A tyrosine stands out from the helical surface of this target, an ECF sigma factor, with a tryptophan one turn away and charged side chains all around. Sigma factors direct bacterial RNA polymerase to promoters. The binder is a helical minibinder of 76 residues. Every structure and every shift in binding described here comes from a computer model judging predicted interfaces, with nothing measured.

Target sequence: MPMNTKSCTGSKHPGVRKLQRLLNSRRRMKDIESHLQRLEVEAQDERSSTPEQQLNLNTAQRDLNNEFRTLSKERYELWTLICKMPNDIERTFLENRYYFGMSMKEVIEDMNYSEAQIYNIQRNAVKSFCQVFSKNK

Starting binder: MSEEELSKLTDEELDELFREYAKKFRELGEEAGLPKRQVEEMISMIRMALKSRSPAAVQLYADAFADIVEEYLERR

This is the structural model for those sequences.
Amino acid sequence: MPMNTKSCTGSKHPGVRKLQRLLNSRRRMKDIESHLQRLEVEAQDERSSTPEQQLNLNTAQRDLNNEFRTLSKERYELWTLICKMPNDIERTFLENRYYFGMSMKEVIEDMNYSEAQIYNIQRNAVKSFCQVFSKNK
Amino acid sequence: MSEEELSKLTDEELDELFREYAKKFRELGEEAGLPKRQVEEMISMIRMALKSRSPAAVQLYADAFADIVEEYLERR
Repeated sequence: MPMNTKSCTGSKHPGVRKLQRLLNSRRRMKDIESHLQRLEVEAQDERSSTPEQQLNLNTAQRDLNNEFRTLSKERYELWTLICKMPNDIERTFLENRYYFGMSMKEVIEDMNYSEAQIYNIQRNAVKSFCQVFSKNK
Repeated sequence: MSEEELSKLTDEELDELFREYAKKFRELGEEAGLPKRQVEEMISMIRMALKSRSPAAVQLYADAFADIVEEYLERR
């Protein structure tokens, strides 16, 4: 990724880390959903119905459910901060790239800007978000 | 909702159930002041969970949405 946070902005900034978590969280939530569906099938299998097996399944299901709910709350909190940004173009970029998890290629095609323009928008959007994030901590 | 109940629904009944969830999510989201795009994303997730006929997934998204609504209402 040509705009890896390590190369353009302070990748260790708390706001940048939160955007990276936001970017990854959509996929993780879908992975959790898929895992829970598999555990659901396993829990119905009578061959796997020992008390110990049921306890292990229940524990795994609870832990995944808790992670999913935590991720969902973090995503909405960060999206609320993105919604506070005054620049419409920068806000749309952050939503597409980080909240919805679109690749840079997909964002370039969707927003109808040149590649160079999108990378400039990204740099400015991340900087602006970090300022909003710092003021709201 | 139980696995037996969800697995027995026709496609039409499933669509009706989805519309009930969507209506409720929109009402609660508007009341809580949630961004409209955020509410619509959760509605999309519930639709996929219903299409897969997974009660665990439906409950997962419904509980997650309710948590968010509750938090936003407490902030008002």

That tyrosine is the target's Y76. The binder's third helix lies against target Y76, W79, Y99 and F100, while its fourth runs from target E33 and F68 to K73 and E77. Changes are always made in the binder, and each design is compared with the parent, the best design up to that point.

## Design 1: T10S

The predicted call on T10S is that it does essentially nothing to binding. This loop position makes no steady contact with the target as threonine or serine, so removing a methyl group probably matters little. A salt bridge from binder R75 to target E77 disappears without evident cost. The parent stays.

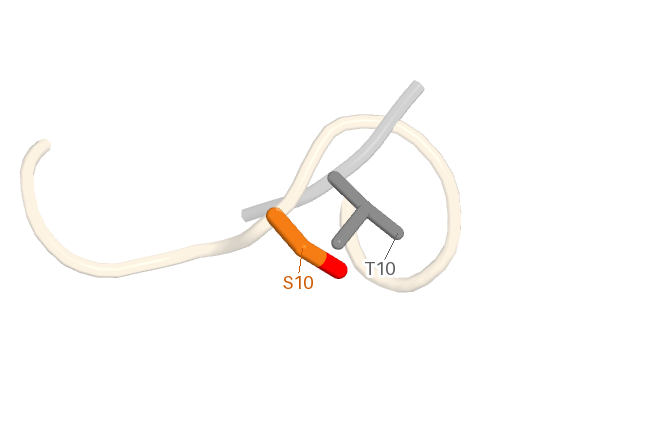
T10S, with no target residue near enough to draw; close-ups show old side chains in gray, new ones in orange and target residues in blue. Dashes in these pictures mark polar contacts in a single prediction; the text counts only contacts that most of the models share.

## Design 2: M42L, A64G, Y72K

Together, M42L, A64G and Y72K are a predicted loss for binding. In the parent, M42 on helix 3 rests against target Y76; on helix 4, A64 meets target F68 and Y72 hydrogen-bonds to target T80. Glycine can loosen a helix and lysine gives up an aromatic ring, but the model cannot place the variant reliably, and no single change can be blamed.

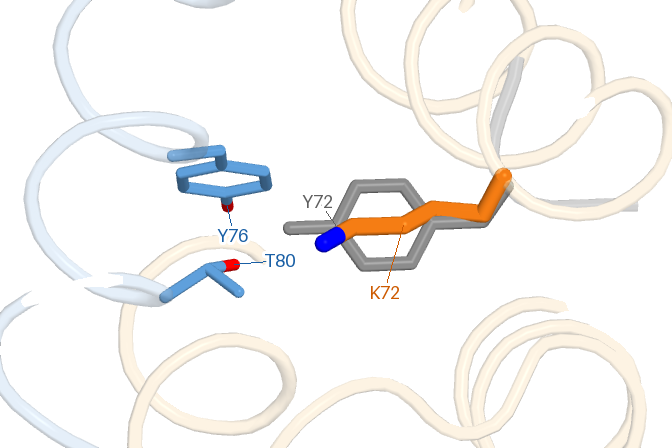
Y72K near target Y76 and T80, with the variant overlaid on the parent's pose.

## Design 3: R37K

Against the target, the R37K variant is expected to perform worse than the parent. R37, on helix 3, lies against target W79 and F100 and forms a salt bridge with target E95. The variant's placement is uncertain. Lysine keeps the charge, so the loss suggests that arginine's reach and flat guanidinium group matter beside these rings.

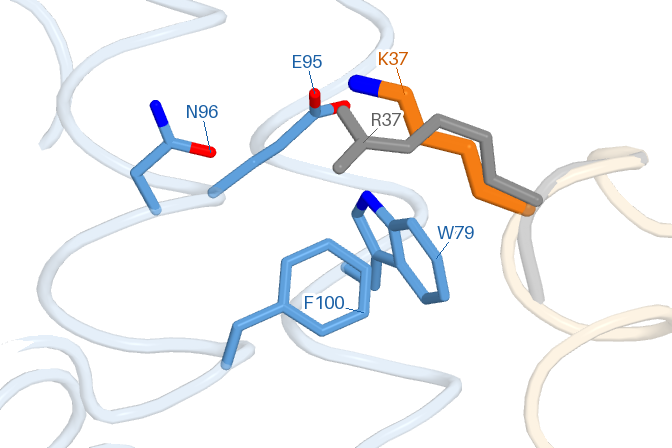
R37K among target W79, E95, N96 and F100, with the variant overlaid on the parent's pose.

## Design 4: Y61R

For Y61R, the prediction is reduced binding. Y61, on helix 4, hydrogen-bonds to target E33 and packs against both E33 and F68. Arginine might seem a natural partner for a glutamate, yet no dependable bound arrangement emerges. A flexible charged chain may be a poor substitute for a ring beside target F68.

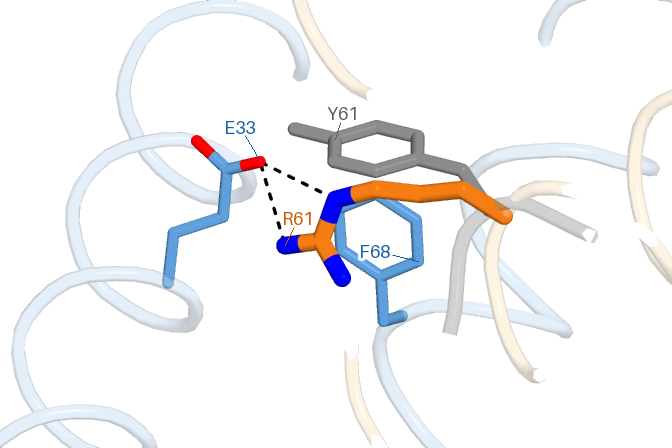
Y61R beside target E33 and F68.

## Design 5: E3I, E41A, A64L

Combining E3I, E41A and A64L is a computed loss for binding. E3, on helix 1, hydrogen-bonds to target Q44 but sits near the like-charged E40. E41, on helix 3, forms salt bridges with target R26 and R75, and both packs against and hydrogen-bonds to target Y99. The variant removes these polar groups and adds bulk where A64 meets target F68. With its position unresolved, the effects cannot be separated.

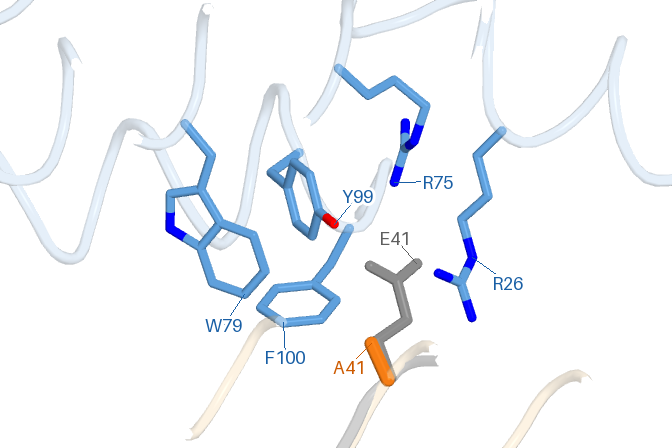
E41A near target R26, R75, W79, Y99 and F100, with the variant overlaid on the parent's pose.

## Design 6: E31K, P35D, Y61H

The variant with E31K, P35D and Y61H is predicted to perform far better than the parent. Position 31, on helix 2, stays clear of the target. In the following loop, P35 only grazed target C83, whereas D35 hydrogen-bonds through its backbone to target Y76. H61 keeps tyrosine's hydrogen bond to target E33 and its packing against E33 and F68.

Elsewhere, binder E71 settles against target K73, while binder Q38 loses its backbone hydrogen bond to target Y76 and binder E41 its bond to target Y99. Replacing proline frees a backbone NH and may let the loop fit better, though the credit belongs to the set. All three changes are carried forward.

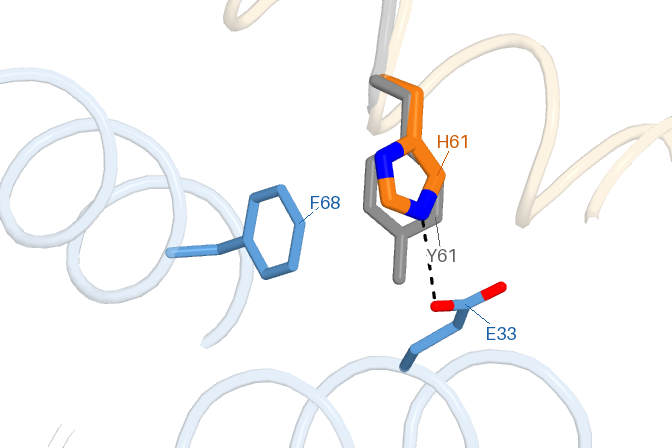
Y61H beside target E33 and F68.

## Design 7: E3T, L60N, H61Y

The call on E3T, L60N and H61Y is sharply reduced predicted binding. The binder shifts, and T3 loses glutamate's marginal touch on target Q44. L60, on helix 4, was nestled among target E33, L36, N65 and F68; N60 merely brushes target Y76. Y61 moves to target S72 and Y76, and the binder's loop loses its hold on that tyrosine. Since the starting design accommodated Y61, a polar residue in leucine's largely nonpolar seat is the likelier culprit, though it is not tested alone.

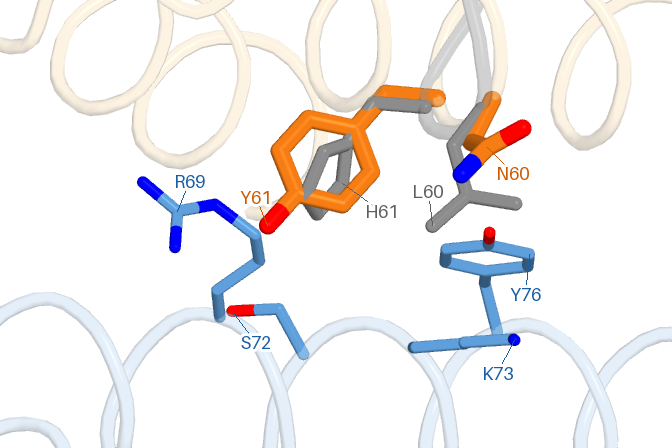
L60N and H61Y near target R69, S72, K73 and Y76, with the parent overlaid on the new pose.

## Design 8: Q38Y

Q38Y is a predicted gain for binding. On helix 3, glutamine packed against target Y76 and W79 and hydrogen-bonded to target T80 and the Y76 backbone. Tyrosine keeps only the packing on Y76. Binder E41 regains its hydrogen bond to target Y99, and binder D67 replaces E71 against target K73. These contacts do not readily explain the gain, although a broad ring plausibly suits so aromatic a patch. This design becomes the parent.

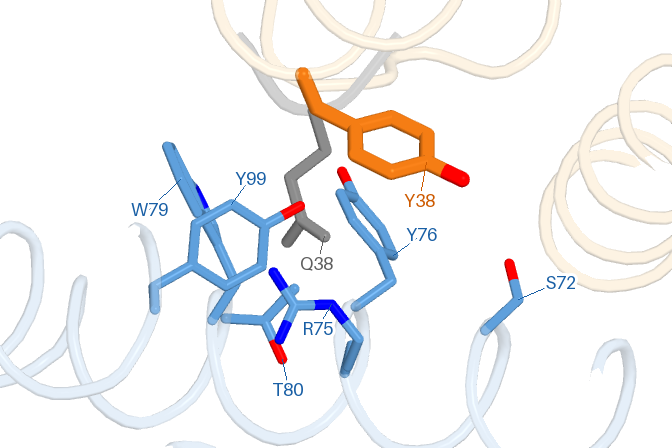
Q38Y among target S72, R75, Y76, W79, T80 and Y99.

## Design 9: L34N, S54H, D63W

With L34N, S54H and D63W, the variant is expected to perform far worse than the parent. L34, in a loop, covers target Y76. S54, in the loop before helix 4, touches target Q37 and hydrogen-bonds to target E40, and D63 on that helix rests on target R69. The model finds no convincing fit. Lost nonpolar cover or crowding by the larger rings could each be responsible.

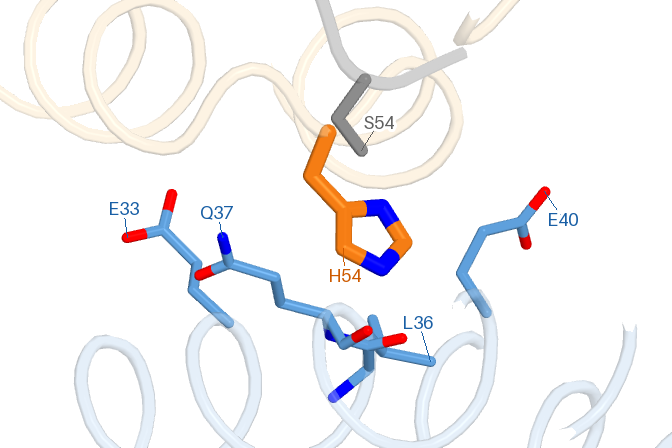
S54H near target E33, L36, Q37 and E40.

## Design 10: K8A, E41V, D67A

The predicted call on K8A, E41V and D67A is enhanced binding. Position 8, on helix 1, has no lasting target contact either way. V41 gives up glutamate's salt bridge to target R26 and hydrogen bond to target Y99, but still packs against Y99 and F100. A67, on helix 4, gives up a salt bridge to target R69 and lies against R69 and K73.

Binder Y38 now packs against and hydrogen-bonds to target Y99, and binder D35 packs against target Y76. Exposed salt bridges often contribute little, so closer nonpolar packing may outweigh them here. The three changes pass together into the new parent.

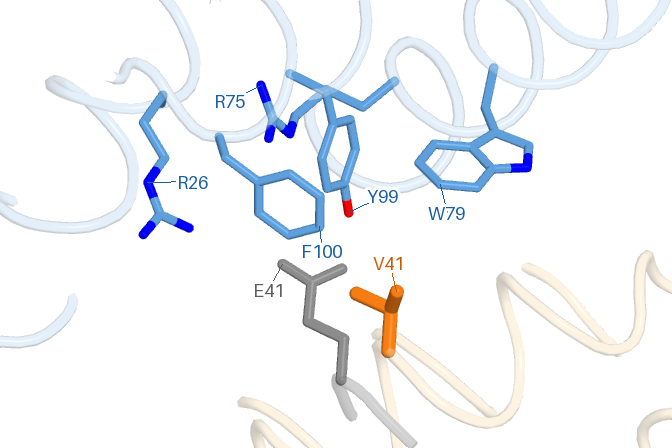
E41V among target R26, R75, W79, Y99 and F100.

## Design 11: L60Y

L60Y is a large computed loss for binding. Leucine fits among target E33, L36, N65 and F68, and with tyrosine the binder cannot be placed with confidence. Taken with the asparagine variant, this suggests a pocket that favors a nonpolar side chain of about leucine's size.

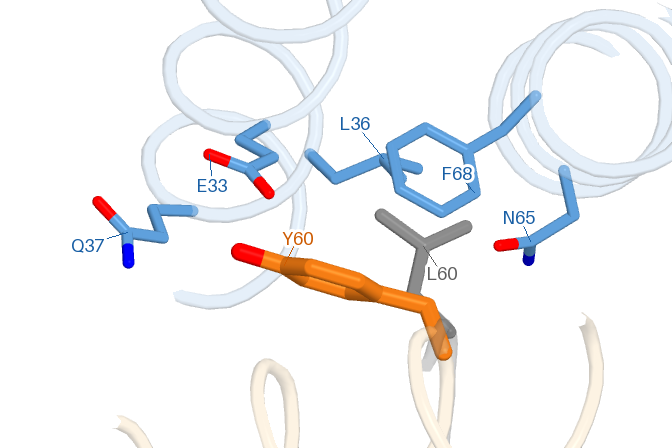
L60Y among target E33, L36, Q37, N65 and F68.

## Design 12: V41T, A67M, E71L

Against the target, the V41T, A67M and E71L variant is modelled as performing far worse than the parent. Threonine brings a hydroxyl to where valine meets target Y99 and F100. Methionine adds length where alanine lies against target R69 and K73, and leucine replaces a helix 4 glutamate that hardly reaches K73. No trustworthy pose results, leaving added polarity and added bulk both under suspicion.

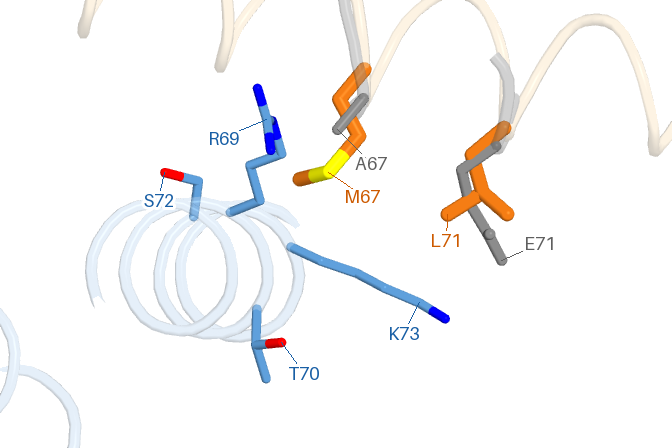
A67M and E71L near target R69, T70, S72 and K73.

## Design 13: Y38V

Y38V is predicted to reduce binding. In this parent, tyrosine spans target Y76, W79 and Y99 and hydrogen-bonds to Y99. Valine still meets Y76 and W79 but falls short of Y99, and binder V41 loses that contact too. Since glutamine also fares worse than tyrosine, a large ring appears to fill this space best.

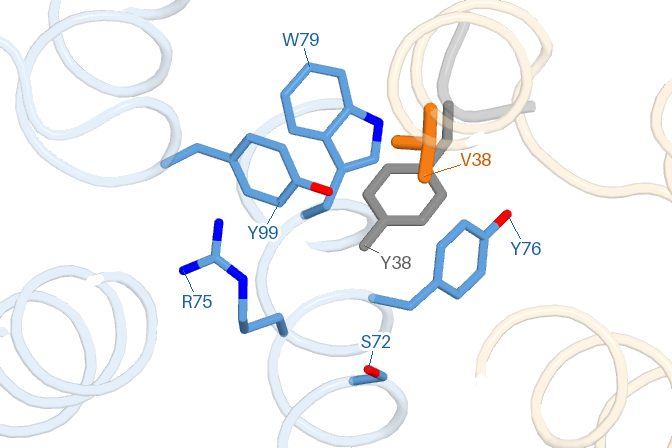
Y38V among target S72, R75, Y76, W79 and Y99.

## Design 14: A64L

A64L on its own is a large predicted loss for binding. Alanine's methyl group sits against target F68, and the leucine variant has no reliable placement. Helix 4 probably lies too close to the target for a bigger side chain, which could also have contributed to the result of design 5.

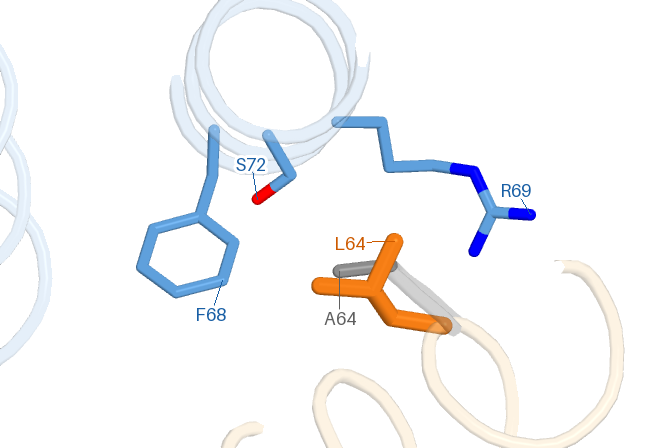
A64L beside target F68, R69 and S72.

## Design 15: Y72P

The Y72P variant is expected to perform far worse than the parent. Y72 packs against target Y76 and hydrogen-bonds to target E77, whereas proline makes no lasting contact. Binder D35 also lets go of target Y76, and binder V41 of target Y99. Proline both removes the ring and tends to distort a helix, which may explain why the damage spreads.

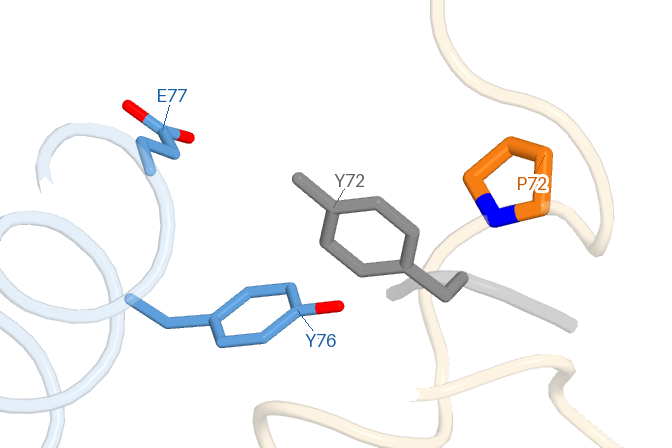
Y72P beside target Y76 and E77.

## Design 16: G33I, E71W, Y72W

For G33I, E71W and Y72W, the predicted call is greatly reduced binding. The loop residue G33 just skims target Y76, as E71 does target K73, while Y72 engages target Y76 and E77. The variant's position is uncertain. All three replacements are larger, so crowding around target Y76 is plausible, as is strain in a loop deprived of glycine.

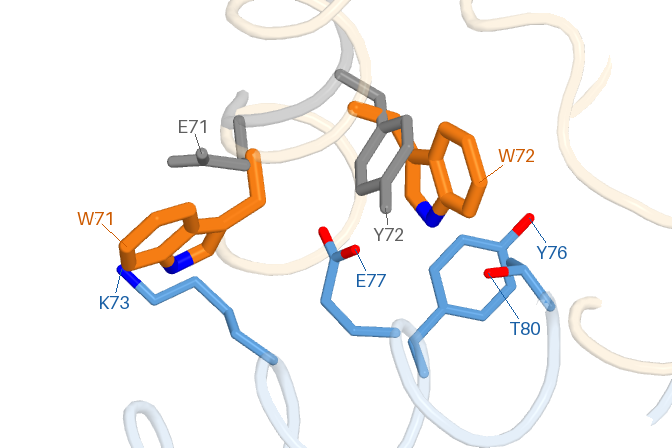
E71W and Y72W near target K73, Y76, E77 and T80, with the variant overlaid on the parent's pose.

## Design 17: S54K, A57E, H61M

Together, S54K, A57E and H61M are a large modelled loss for binding. K54 loses serine's contacts with target Q37 and E40. A57, on helix 4, lay against target E33; E57 instead forms salt bridges with target R26 and K30 as the binder shifts. M61 scarcely touches target R26, abandoning histidine's partners, target E33 and F68.

Binder L60 moves onto target M29 and K30, binder D63 approaches the like-charged target E33, and binder D35 and V41 lose contacts with the aromatic patch. The new salt bridges apparently cannot repay the displaced packing.

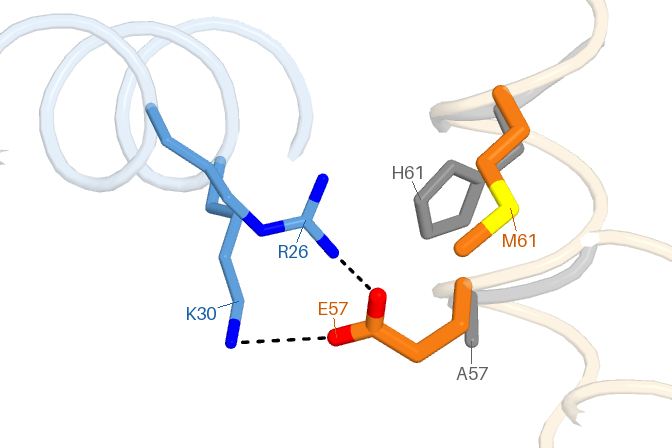
A57E and H61M near target R26 and K30, with the parent overlaid on the new pose.

## What the target asks of a binder

The best design overall is design 10, carrying K8A, E31K, P35D, Q38Y, E41V, Y61H and D67A. Its interface is modelled with confidence, and it is predicted to bind far better than the starting design.

Final binder: MSEEELSALTDEELDELFREYAKKFRELGEKAGLDKRYVEVMISMIRMALKSRSPAAVQLHADAFAAIVEEYLERR

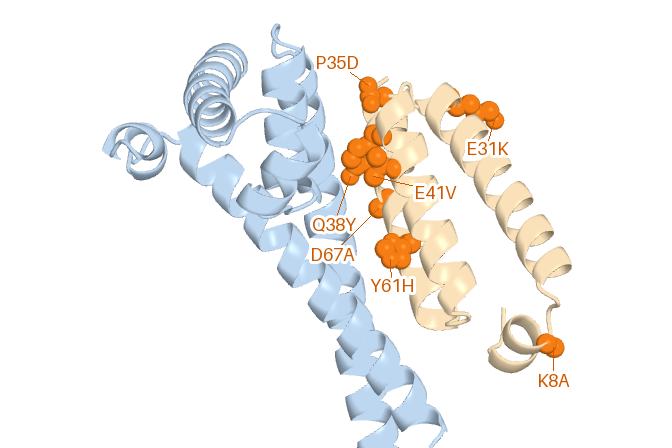
The final complex, with the target in pale blue, the binder in pale orange and side chains that differ from the start as orange spheres.

The predictions favor a binder that covers the target's aromatic patch of Y76, W79, Y99 and F100. Single changes support tyrosine at binder position 38, arginine at 37 reaching target E95, and tyrosine over proline at 72. Binder L34, D35 and I68 complete the surroundings of target Y76, and V41 provides compact nonpolar contact with target Y99 and F100. D35 and V41 arrived in groups, so their individual value is less certain.

Around target F68, the predictions favor a close fit: leucine at binder position 60, alanine at 64, and at 61 a ring that can hydrogen-bond to target E33, with histidine in the best design. Small residues at binder positions 54, 57 and 67 accompany this fit, though none is tested alone.

They weigh against extra bulk at binder positions 60 and 64, proline at 72, and trading shape for charge. Salt bridges alone are a poor guide here, since predicted binding rises in a design that gives some up and falls sharply in one that makes new ones.